The target is a STAS/SEC14 domain-containing protein from Sphingomonadaceae.

Target sequence: MISITSDKSRSLLIAQMSGFFEPTDVQRFSDEKDAAVAAMGLGSGEYYMLVNTEGCVIQSQEVVATFMRVILQSPFRSRRLAVVRNDNLTRLQTRRILSVRDEAEMFASMTEAEQWLFDAPVERRVALG

Starting minibinder sequence: MSEEEREEIEELLEAILEQLEEGKEEGEITEEEFKEYKELAKELMEISESPEELIRDLRQFLSMIKRFREYRREKKAAQ

This is the structural model for those sequences.
Amino acid sequence: MISITSDKSRSLLIAQMSGFFEPTDVQRFSDEKDAAVAAMGLGSGEYYMLVNTEGCVIQSQEVVATFMRVILQSPFRSRRLAVVRNDNLTRLQTRRILSVRDEAEMFASMTEAEQWLFDAPVERRVALG
Amino acid sequence: MSEEEREEIEELLEAILEQLEEGKEEGEITEEEFKEYKELAKELMEISESPEELIRDLRQFLSMIKRFREYRREKKAAQ
């Protein structure tokens, strides 16, 4: 099961993911995410993405590949992508999926993920010294 | 690491491999998935920070493989 909610005040999309997927579930999620970005009136690089994968299990190789493909092919790229994982096994599969983009990190909790998404990164600030 | 922990880890790895071999033989796991899931077991051994954590991770992996096989059996039966 995959669901998406929007928080327009923070330019944020939150996805909840659980269970086993098929490639068509992944494509549908990608289409719904793109539509949600557009509905917020935002473009590529103008929103944040938070994915909570608590309740996910191992996925088929085809599903992993489909996630990688939709990340590469989507016309809308988030400014940052945070994925919440709470176990090493699914963290390993997630690392493979996220290898296709930068500005993507994994966290053990929603709190840590939100903190990273909205912290001002040192690298984006002009060096002060 | 205790001898008991080492024995449990070995037993879990054997059980995982058995599940993967049976799943492949029964058509529930593809050849590519078999290879990939064996690599995941190896990676778990590399990233786990303690014997206790590794045992927990392997138990979870064994459980998830059994659930994956059941999901695949149910999907095949529905086709």
């Amino acid at each position: 099961m995959i669901s998406i909610t929007s928080d327009k005040s923070r330019s944020l999309l939150i996805a909840q993911m659980s269970g086993f997927f098929e490639p068509t579930d992944v494509q549908r999620f990608s289409d719904e995410k793109d539509a949600a970005v557009a509905a917020m009136g935002l473009g590529s690089g103008e929103y944040y993405m938070l994915v909570n994968t608590e309740g996910c299990v191992i996925q088929s190789q085809e599903v992993v590949a489909t996630f990688m493909r939709v990340i590469l092919q989507s016309p809308f790229r988030s400014r940052r992508l945070a994925v919440v994982r709470n176990d090493n096994l699914t963290r390993l599969q997630t690392r493979r999926i996220l290898s296709v983009r930068d500005e993507a990190e994994m966290f053990a909790s929603m709190t840590e993920a939100e903190q990273w998404l909205f912290d001002a990164p040192v690298e984006r600030r002009v060096a002060l010294g | 690491m205790s001898e008991e922990e080492r024995e449990e880890i070995e037993e879990l790895l054997e059980a995982i491999l058995e599940q993967l071999e049976e799943g492949k033989e029964e058509g529930e796991i593809t050849e590519e998935e078999f290879k990939e899931y064996k690599e995941l077991a190896k990676e778990l051994m590399e990233i786990s920070e303690s014997p206790e954590e590794l045992i927990r991770d392997l138990r979870q992996f064994l459980s998830m493989i059994k659930r994956f096989r059941e999901y695949r059996r149910e999907k095949k039966a529905a086709q």

All structures and binding outcomes described here are computed predictions, with no experimental measurements behind them.

The first variant changes binder glutamate 32 to serine and leucine 44 to serine, which is predicted to disfavor binding relative to the starting design, the initial incumbent. Binder Leu44, on helix 2, rests against target Asn88, Leu89 and Leu92, whereas serine only grazes Leu92. Position 32 skims target Gln61 either way, so lost nonpolar packing at 44 is the likelier cause.

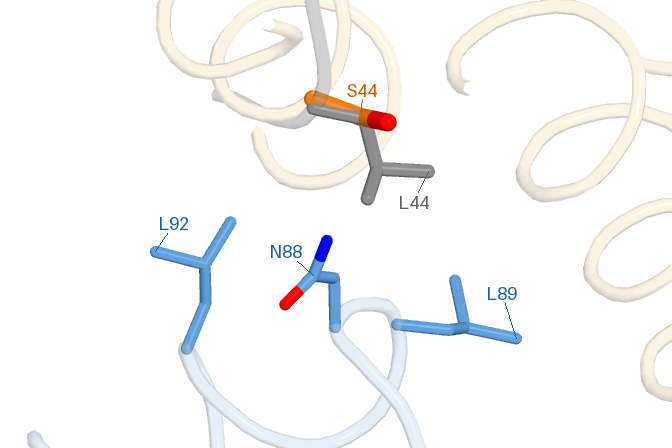
Leucine 44 to serine near target Asn88, Leu89 and Leu92, with the old side chain gray, the new one orange and target residues blue. Each close-up shows one of several predicted models, with close polar atoms joined by dashes; the description keeps to bonds found in a majority of the models.

The predicted affinity conferred by glutamate 53 to glutamine, phenylalanine 61 to tyrosine and methionine 64 to tryptophan, all on binder helix 3, trails that of the incumbent. Positions 53 and 61 keep their partners, while tryptophan retains target Ile58 and Leu89 but exchanges Val57 for Asp87. Extra bulk or a new hydroxyl may suit this hydrophobic patch poorly.

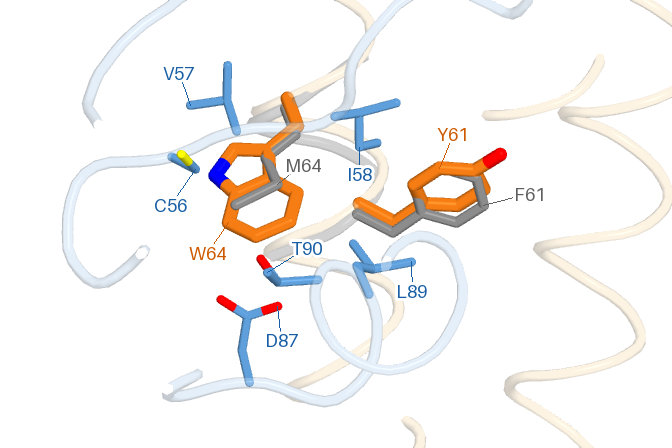
Methionine 64 to tryptophan and phenylalanine 61 to tyrosine, with target Val57, Ile58, Asp87 and Leu89.

The variant with isoleucine 47 to valine and arginine 67 to glutamine looks like a wash in the predictions, and the incumbent stays. The shorter valine still meets target Asn88 but no longer Leu92, and glutamine lies against target Phe20 as arginine did. Both binder positions appear to tolerate some trimming.

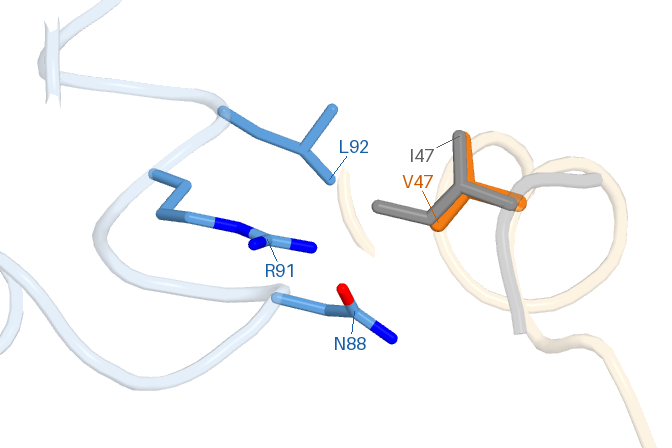
Isoleucine 47 to valine beside target Asn88, Arg91 and Leu92.

Mutating glutamate 43 to arginine and aspartate 57 to valine is expected to disfavor binding. Binder position 43 loses its salt bridge to target Arg96 and most of its contact with Leu92. Valine reaches target Leu89 but cannot replace the aspartate's hydrogen bond to target Asn88, which also loses binder Leu44 and Ile47 as neighbors. Either lost polar interaction could contribute.

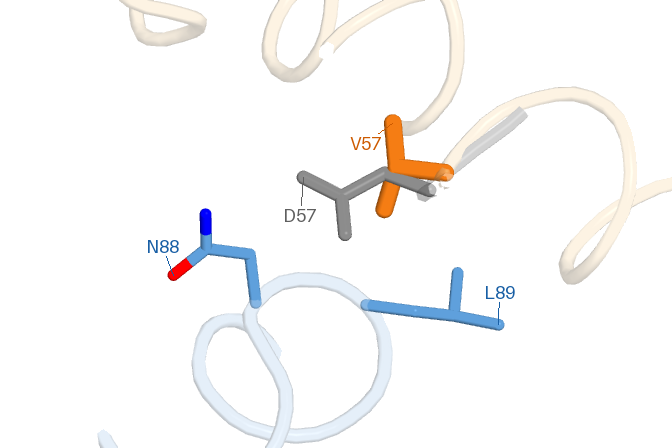
Aspartate 57 to valine beside target Asn88 and Leu89.

With tyrosine 71 to leucine and lysine 75 to asparagine, computed affinity falls far below the incumbent's. Leucine still touches target Phe20 but has no hydroxyl to bond with target Glu22, and asparagine offers that glutamate a hydrogen bond in place of a salt bridge. Binder Leu44 and Arg67 also lose target Leu89 and Phe20, respectively. The polar links to target Glu22 may therefore anchor this end of helix 3.

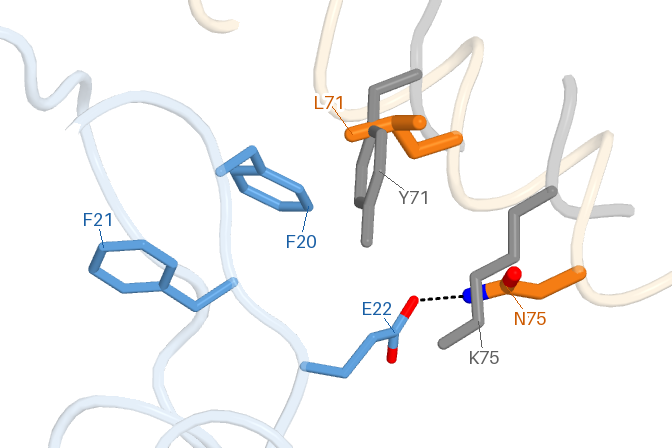
Tyrosine 71 to leucine and lysine 75 to asparagine, with target Phe20, Phe21 and Glu22.

The variant carrying glutamate 36 to methionine and glutamine 60 to methionine looks like an improvement in predicted binding and becomes the incumbent. Binder Met36 stays against target Gln61 while giving up a salt bridge to target Arg96, and binder Met60 stays against target Asp87. Binder Glu33 gains contact with target Gln61. Better packing there may outweigh the lost charge pair, although neither mutation is tested alone.

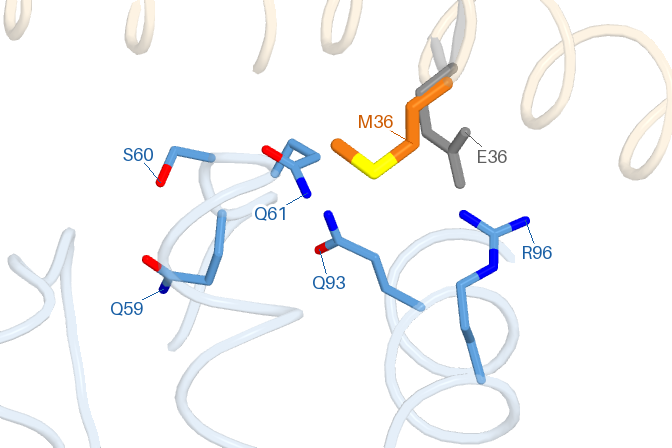
Glutamate 36 to methionine near target Ser60, Gln61 and Arg96.

Changing tyrosine 71 to methionine and arginine 72 to lysine strongly disfavors modelled binding. Methionine keeps target Phe20 but lacks the hydrogen bond to Glu22, and lysine drops a marginal contact with target Ser60. Binder Glu32 and Glu33 also lose packing against target Gln61, as does binder Met64 against target Thr90. A second large decline on replacing binder Tyr71 suggests that a simple hydrophobic chain cannot stand in for its ring and hydroxyl.

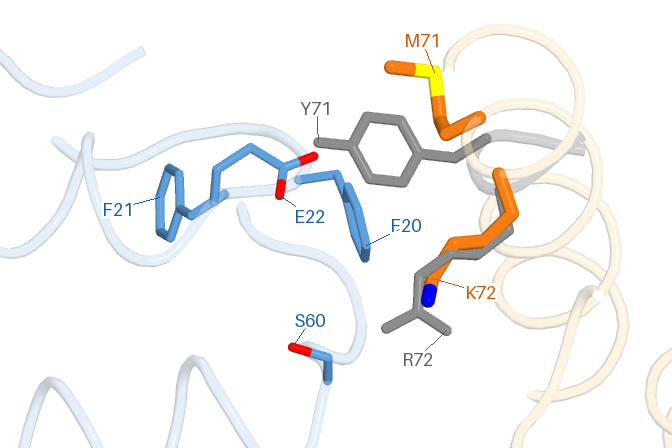
Tyrosine 71 to methionine and arginine 72 to lysine, with target Phe20, Glu22 and Ser60.

The affinity predicted for glutamate 43 to tyrosine with isoleucine 65 to valine trails the incumbent's. Tyrosine adds target Arg91 to the existing Leu92 contact, while position 65 remains at the fringe of target Ile58. Binder Glu39 gains target Leu92 and a salt bridge to Arg96, and binder Met60 gains target Leu89. However, binder Leu44 and Ile47 lose target Leu92, and binder Asp57 loses packing against target Asn88, suggesting that the ring displaces more useful contacts than it creates.

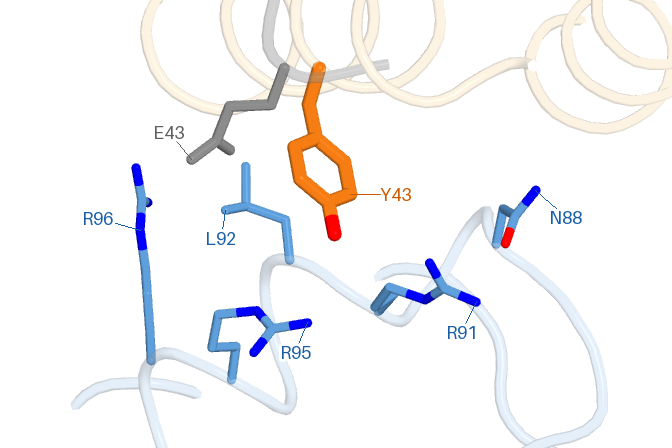
Glutamate 43 to tyrosine among target Arg91, Leu92, Arg95 and Arg96.

The variant with glutamate 39 to histidine and phenylalanine 61 to tyrosine looks like a large step backward in predicted binding. Neither residue at 39 engages the target steadily, and either ring at 61 meets target Ile58 and Leu89. The only lost contact, between binder Glu33 and target Gln61, explains little. One possibility is the cost of placing a hydroxyl among nonpolar side chains, consistent with the earlier variant containing binder Tyr61.

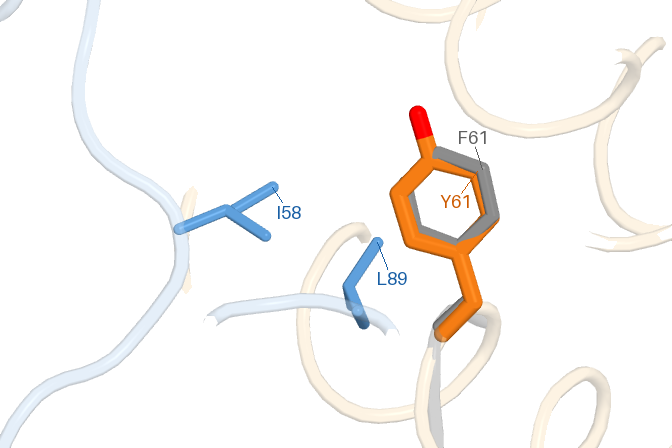
Phenylalanine 61 to tyrosine beside target Ile58 and Leu89.

Mutating methionine 36 to glutamine and lysine 75 to histidine is predicted to disfavor binding. Glutamine preserves the contact with target Gln61 but is more polar than methionine. Histidine, shorter than lysine and mostly uncharged, scarcely reaches target Glu22. That loosened contact is a plausible cause, though position 36 may share responsibility.

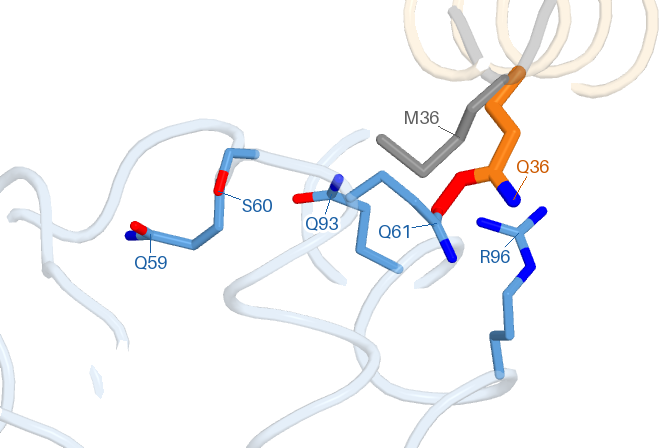
Methionine 36 to glutamine near target Ser60, Gln61 and Arg96.

The computed affinity conferred by glutamate 43 to aspartate and phenylalanine 68 to tyrosine lies far behind the incumbent's. Binder position 43 still meets target Leu92, and position 68 still meets target Phe20 and Ser60, so the contacts do not explain the decline. Even conservative substitutions that keep their partners can carry a large predicted cost.

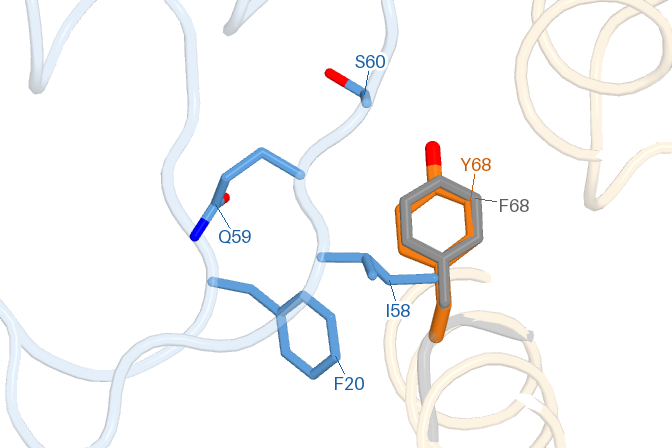
Phenylalanine 68 to tyrosine near target Phe20, Ile58 and Ser60.

Combining tyrosine 37 to arginine with methionine 64 to arginine looks like a major setback for modelled binding. Binder Arg37 keeps the hydrogen bond to the target Gln59 backbone but loses target Ile58. Binder Arg64 forms a salt bridge with target Asp87 while abandoning target Val57, Ile58, Leu89 and Thr90. A new charge pair apparently cannot repay the loss of so much packing.

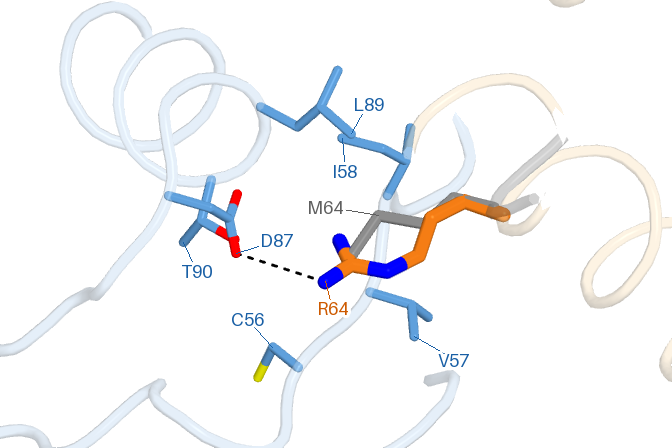
Methionine 64 to arginine among target Val57, Ile58, Asp87, Leu89 and Thr90.

Together, phenylalanine 68 to valine, arginine 72 to isoleucine and lysine 75 to glutamate are expected to disfavor binding strongly. Valine keeps target Phe20 and trades Ser60 for Val57, isoleucine moves onto target Phe20, and glutamate puts a negative charge beside target Glu22. Binder Glu33, Tyr37 and Met60 also lose interactions with target Gln61, Gln59 and Asp87, respectively. Charge repulsion and the missing aromatic ring are both credible causes.

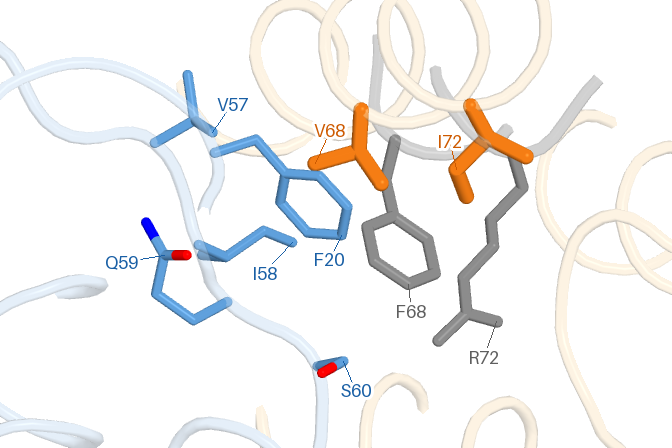
Phenylalanine 68 to valine and arginine 72 to isoleucine, with target Phe20, Val57 and Ser60.

With isoleucine 65 to valine and arginine 67 to valine, predicted affinity falls short of the incumbent's. Position 65 still just brushes target Ile58 and position 67 still lies against target Phe20, so the contacts offer no clear explanation. Valine is less favorable in helices than arginine or the glutamine tolerated earlier at 67, which might matter here.

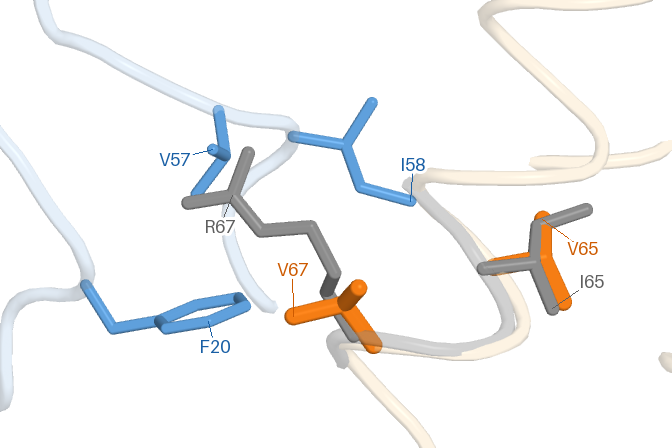
Arginine 67 to valine and isoleucine 65 to valine, with target Phe20, Val57 and Ile58.

The variant with glutamate 33 to tyrosine, leucine 44 to serine and arginine 67 to tryptophan looks like a long step backward in the predictions. It cannot be placed reliably on the target, so its contacts are unknown. In the incumbent, binder Glu33 touches target Ser60 and hydrogen-bonds to the Gln61 backbone, binder Leu44 covers target Asn88, Leu89 and Leu92, and binder Arg67 meets target Phe20. Losing the leucine again may hurt, as may either bulky addition.

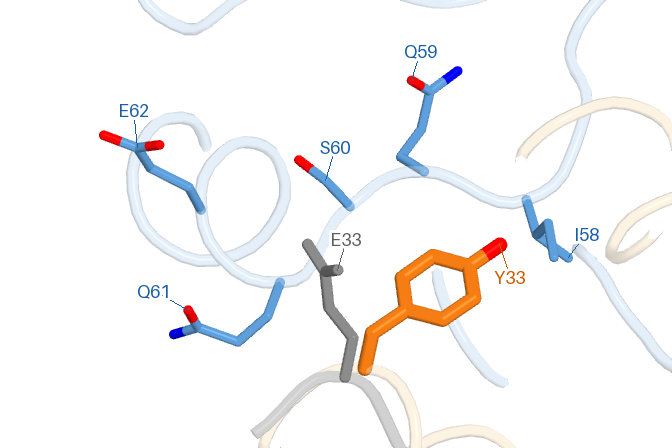
Glutamate 33 to tyrosine near target Ser60, Gln61 and Glu62, with the variant laid onto the incumbent's pose.

Changing tyrosine 37 to phenylalanine, methionine 60 back to glutamine and methionine 64 to glutamine favors predicted binding, and this variant becomes the incumbent. Binder Phe37 keeps target Ile58 but forfeits the hydrogen bond to the target Gln59 backbone. Binder Gln60 adds a hydrogen bond to target Asp87 and contact with Leu89. Binder Gln64 releases target Leu89 and Thr90, retains Val57 and Ile58, and hydrogen-bonds to the Ile58 backbone. Binder Met36 also gains target Ser60. The glutamines may succeed by satisfying polar groups while still packing, which arginine at 64 did not do, but the gain belongs to the three mutations jointly.

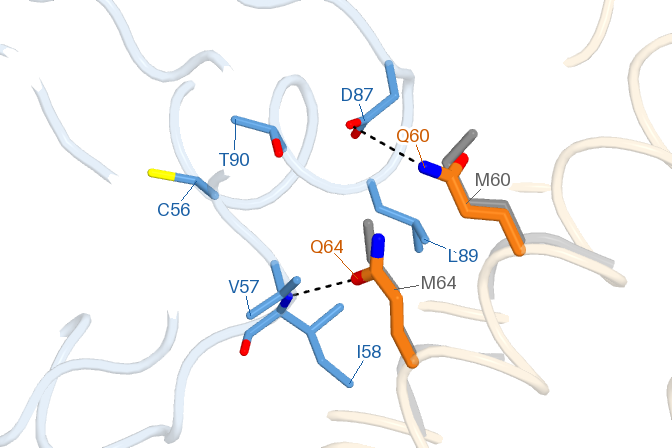
Methionine 64 to glutamine and methionine 60 to glutamine, with target Val57, Ile58, Asp87 and Leu89.

The modelled affinity conferred by glutamate 33 to histidine and lysine 75 to asparagine trails that of the new incumbent. Histidine keeps target Ser60 and adds a hydrogen bond to target Glu62, whereas asparagine reduces the packing and salt bridge at target Glu22 to a hydrogen bond. Every variant replacing binder Lys75 fares worse, suggesting that its reach and charge matter, although it is never changed alone.

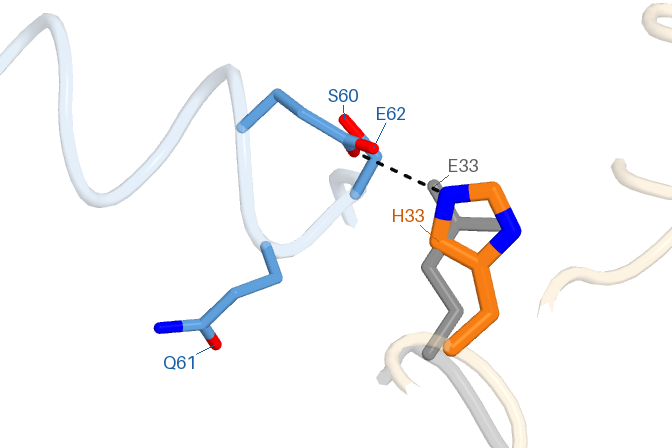
Glutamate 33 to histidine beside target Ser60, Gln61 and Glu62.

The variant with glutamate 33 to aspartate and leucine 40 to methionine looks like an improvement in predicted binding, and both mutations are kept. Aspartate stays against target Ser60 and hydrogen-bonds to the target Gln61 backbone. Methionine retains target Leu89 and Leu92 and extends to Gln93. Binder Met36 gains target Val64 and Arg96, and binder Glu43 regains its salt bridge to that arginine. The shorter acid and more flexible hydrophobic chain may together let helix 2 settle more closely.

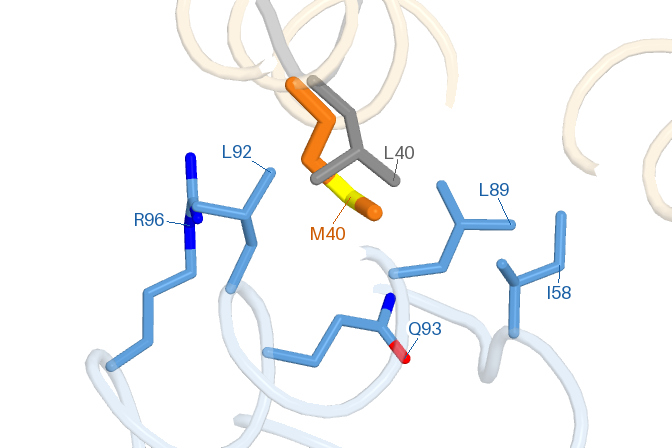
Leucine 40 to methionine among target Leu89, Leu92, Gln93 and Arg96.

This variant is the best overall, with a confidently modelled interface and far better predicted binding than the start. It carries glutamate 33 to aspartate, glutamate 36 to methionine, tyrosine 37 to phenylalanine, leucine 40 to methionine and methionine 64 to glutamine.

Final sequence: MSEEEREEIEELLEAILEQLEEGKEEGEITEEDFKMFKEMAKELMEISESPEELIRDLRQFLSQIKRFREYRREKKAAQ

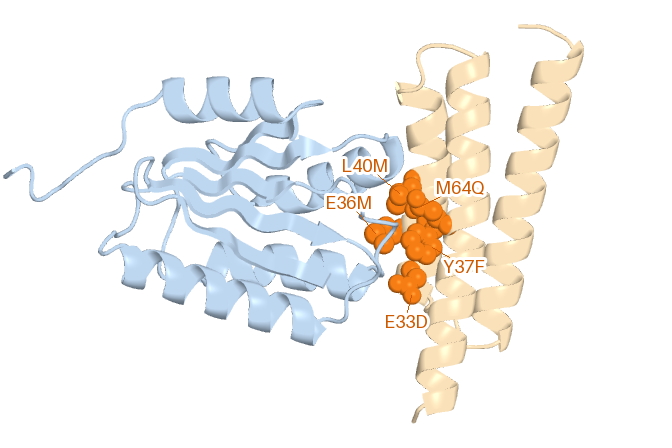
The whole final complex, with the target pale blue, the binder pale orange and side chains that differ from the start as orange spheres.

The predictions favor a binder that covers target Ile58, Leu89 and Leu92 with nonpolar side chains, here binder Phe37, Met40, Leu44, Ile47 and Phe61. Binder Met36 extends this surface toward target Gln61 and Val64, while the rings of binder Phe68 and Tyr71 lie against target Phe20.

Around this core, they favor polar groups matched to their partners. Glutamines at binder positions 60 and 64 combine packing with hydrogen bonds to target Asp87 and the Ile58 backbone. Aspartates at binder positions 33 and 57 bond to the target Gln61 backbone and Asn88. Binder Glu43 complements target Arg95 and Arg96, and the hydroxyl of binder Tyr71 and positive charge of binder Lys75 suit target Glu22.

The predictions disfavor variants with serine at binder position 44, valine at 57, tyrosine at 61 or 68, arginines at 37 and 64, or replacements for binder Glu43, Tyr71 or Lys75. Because every variant combines mutations, these preferences at single positions remain inferences. Across the series, added contacts tend to accompany better predicted binding when the hydrophobic core and the links to target Glu22 stay intact.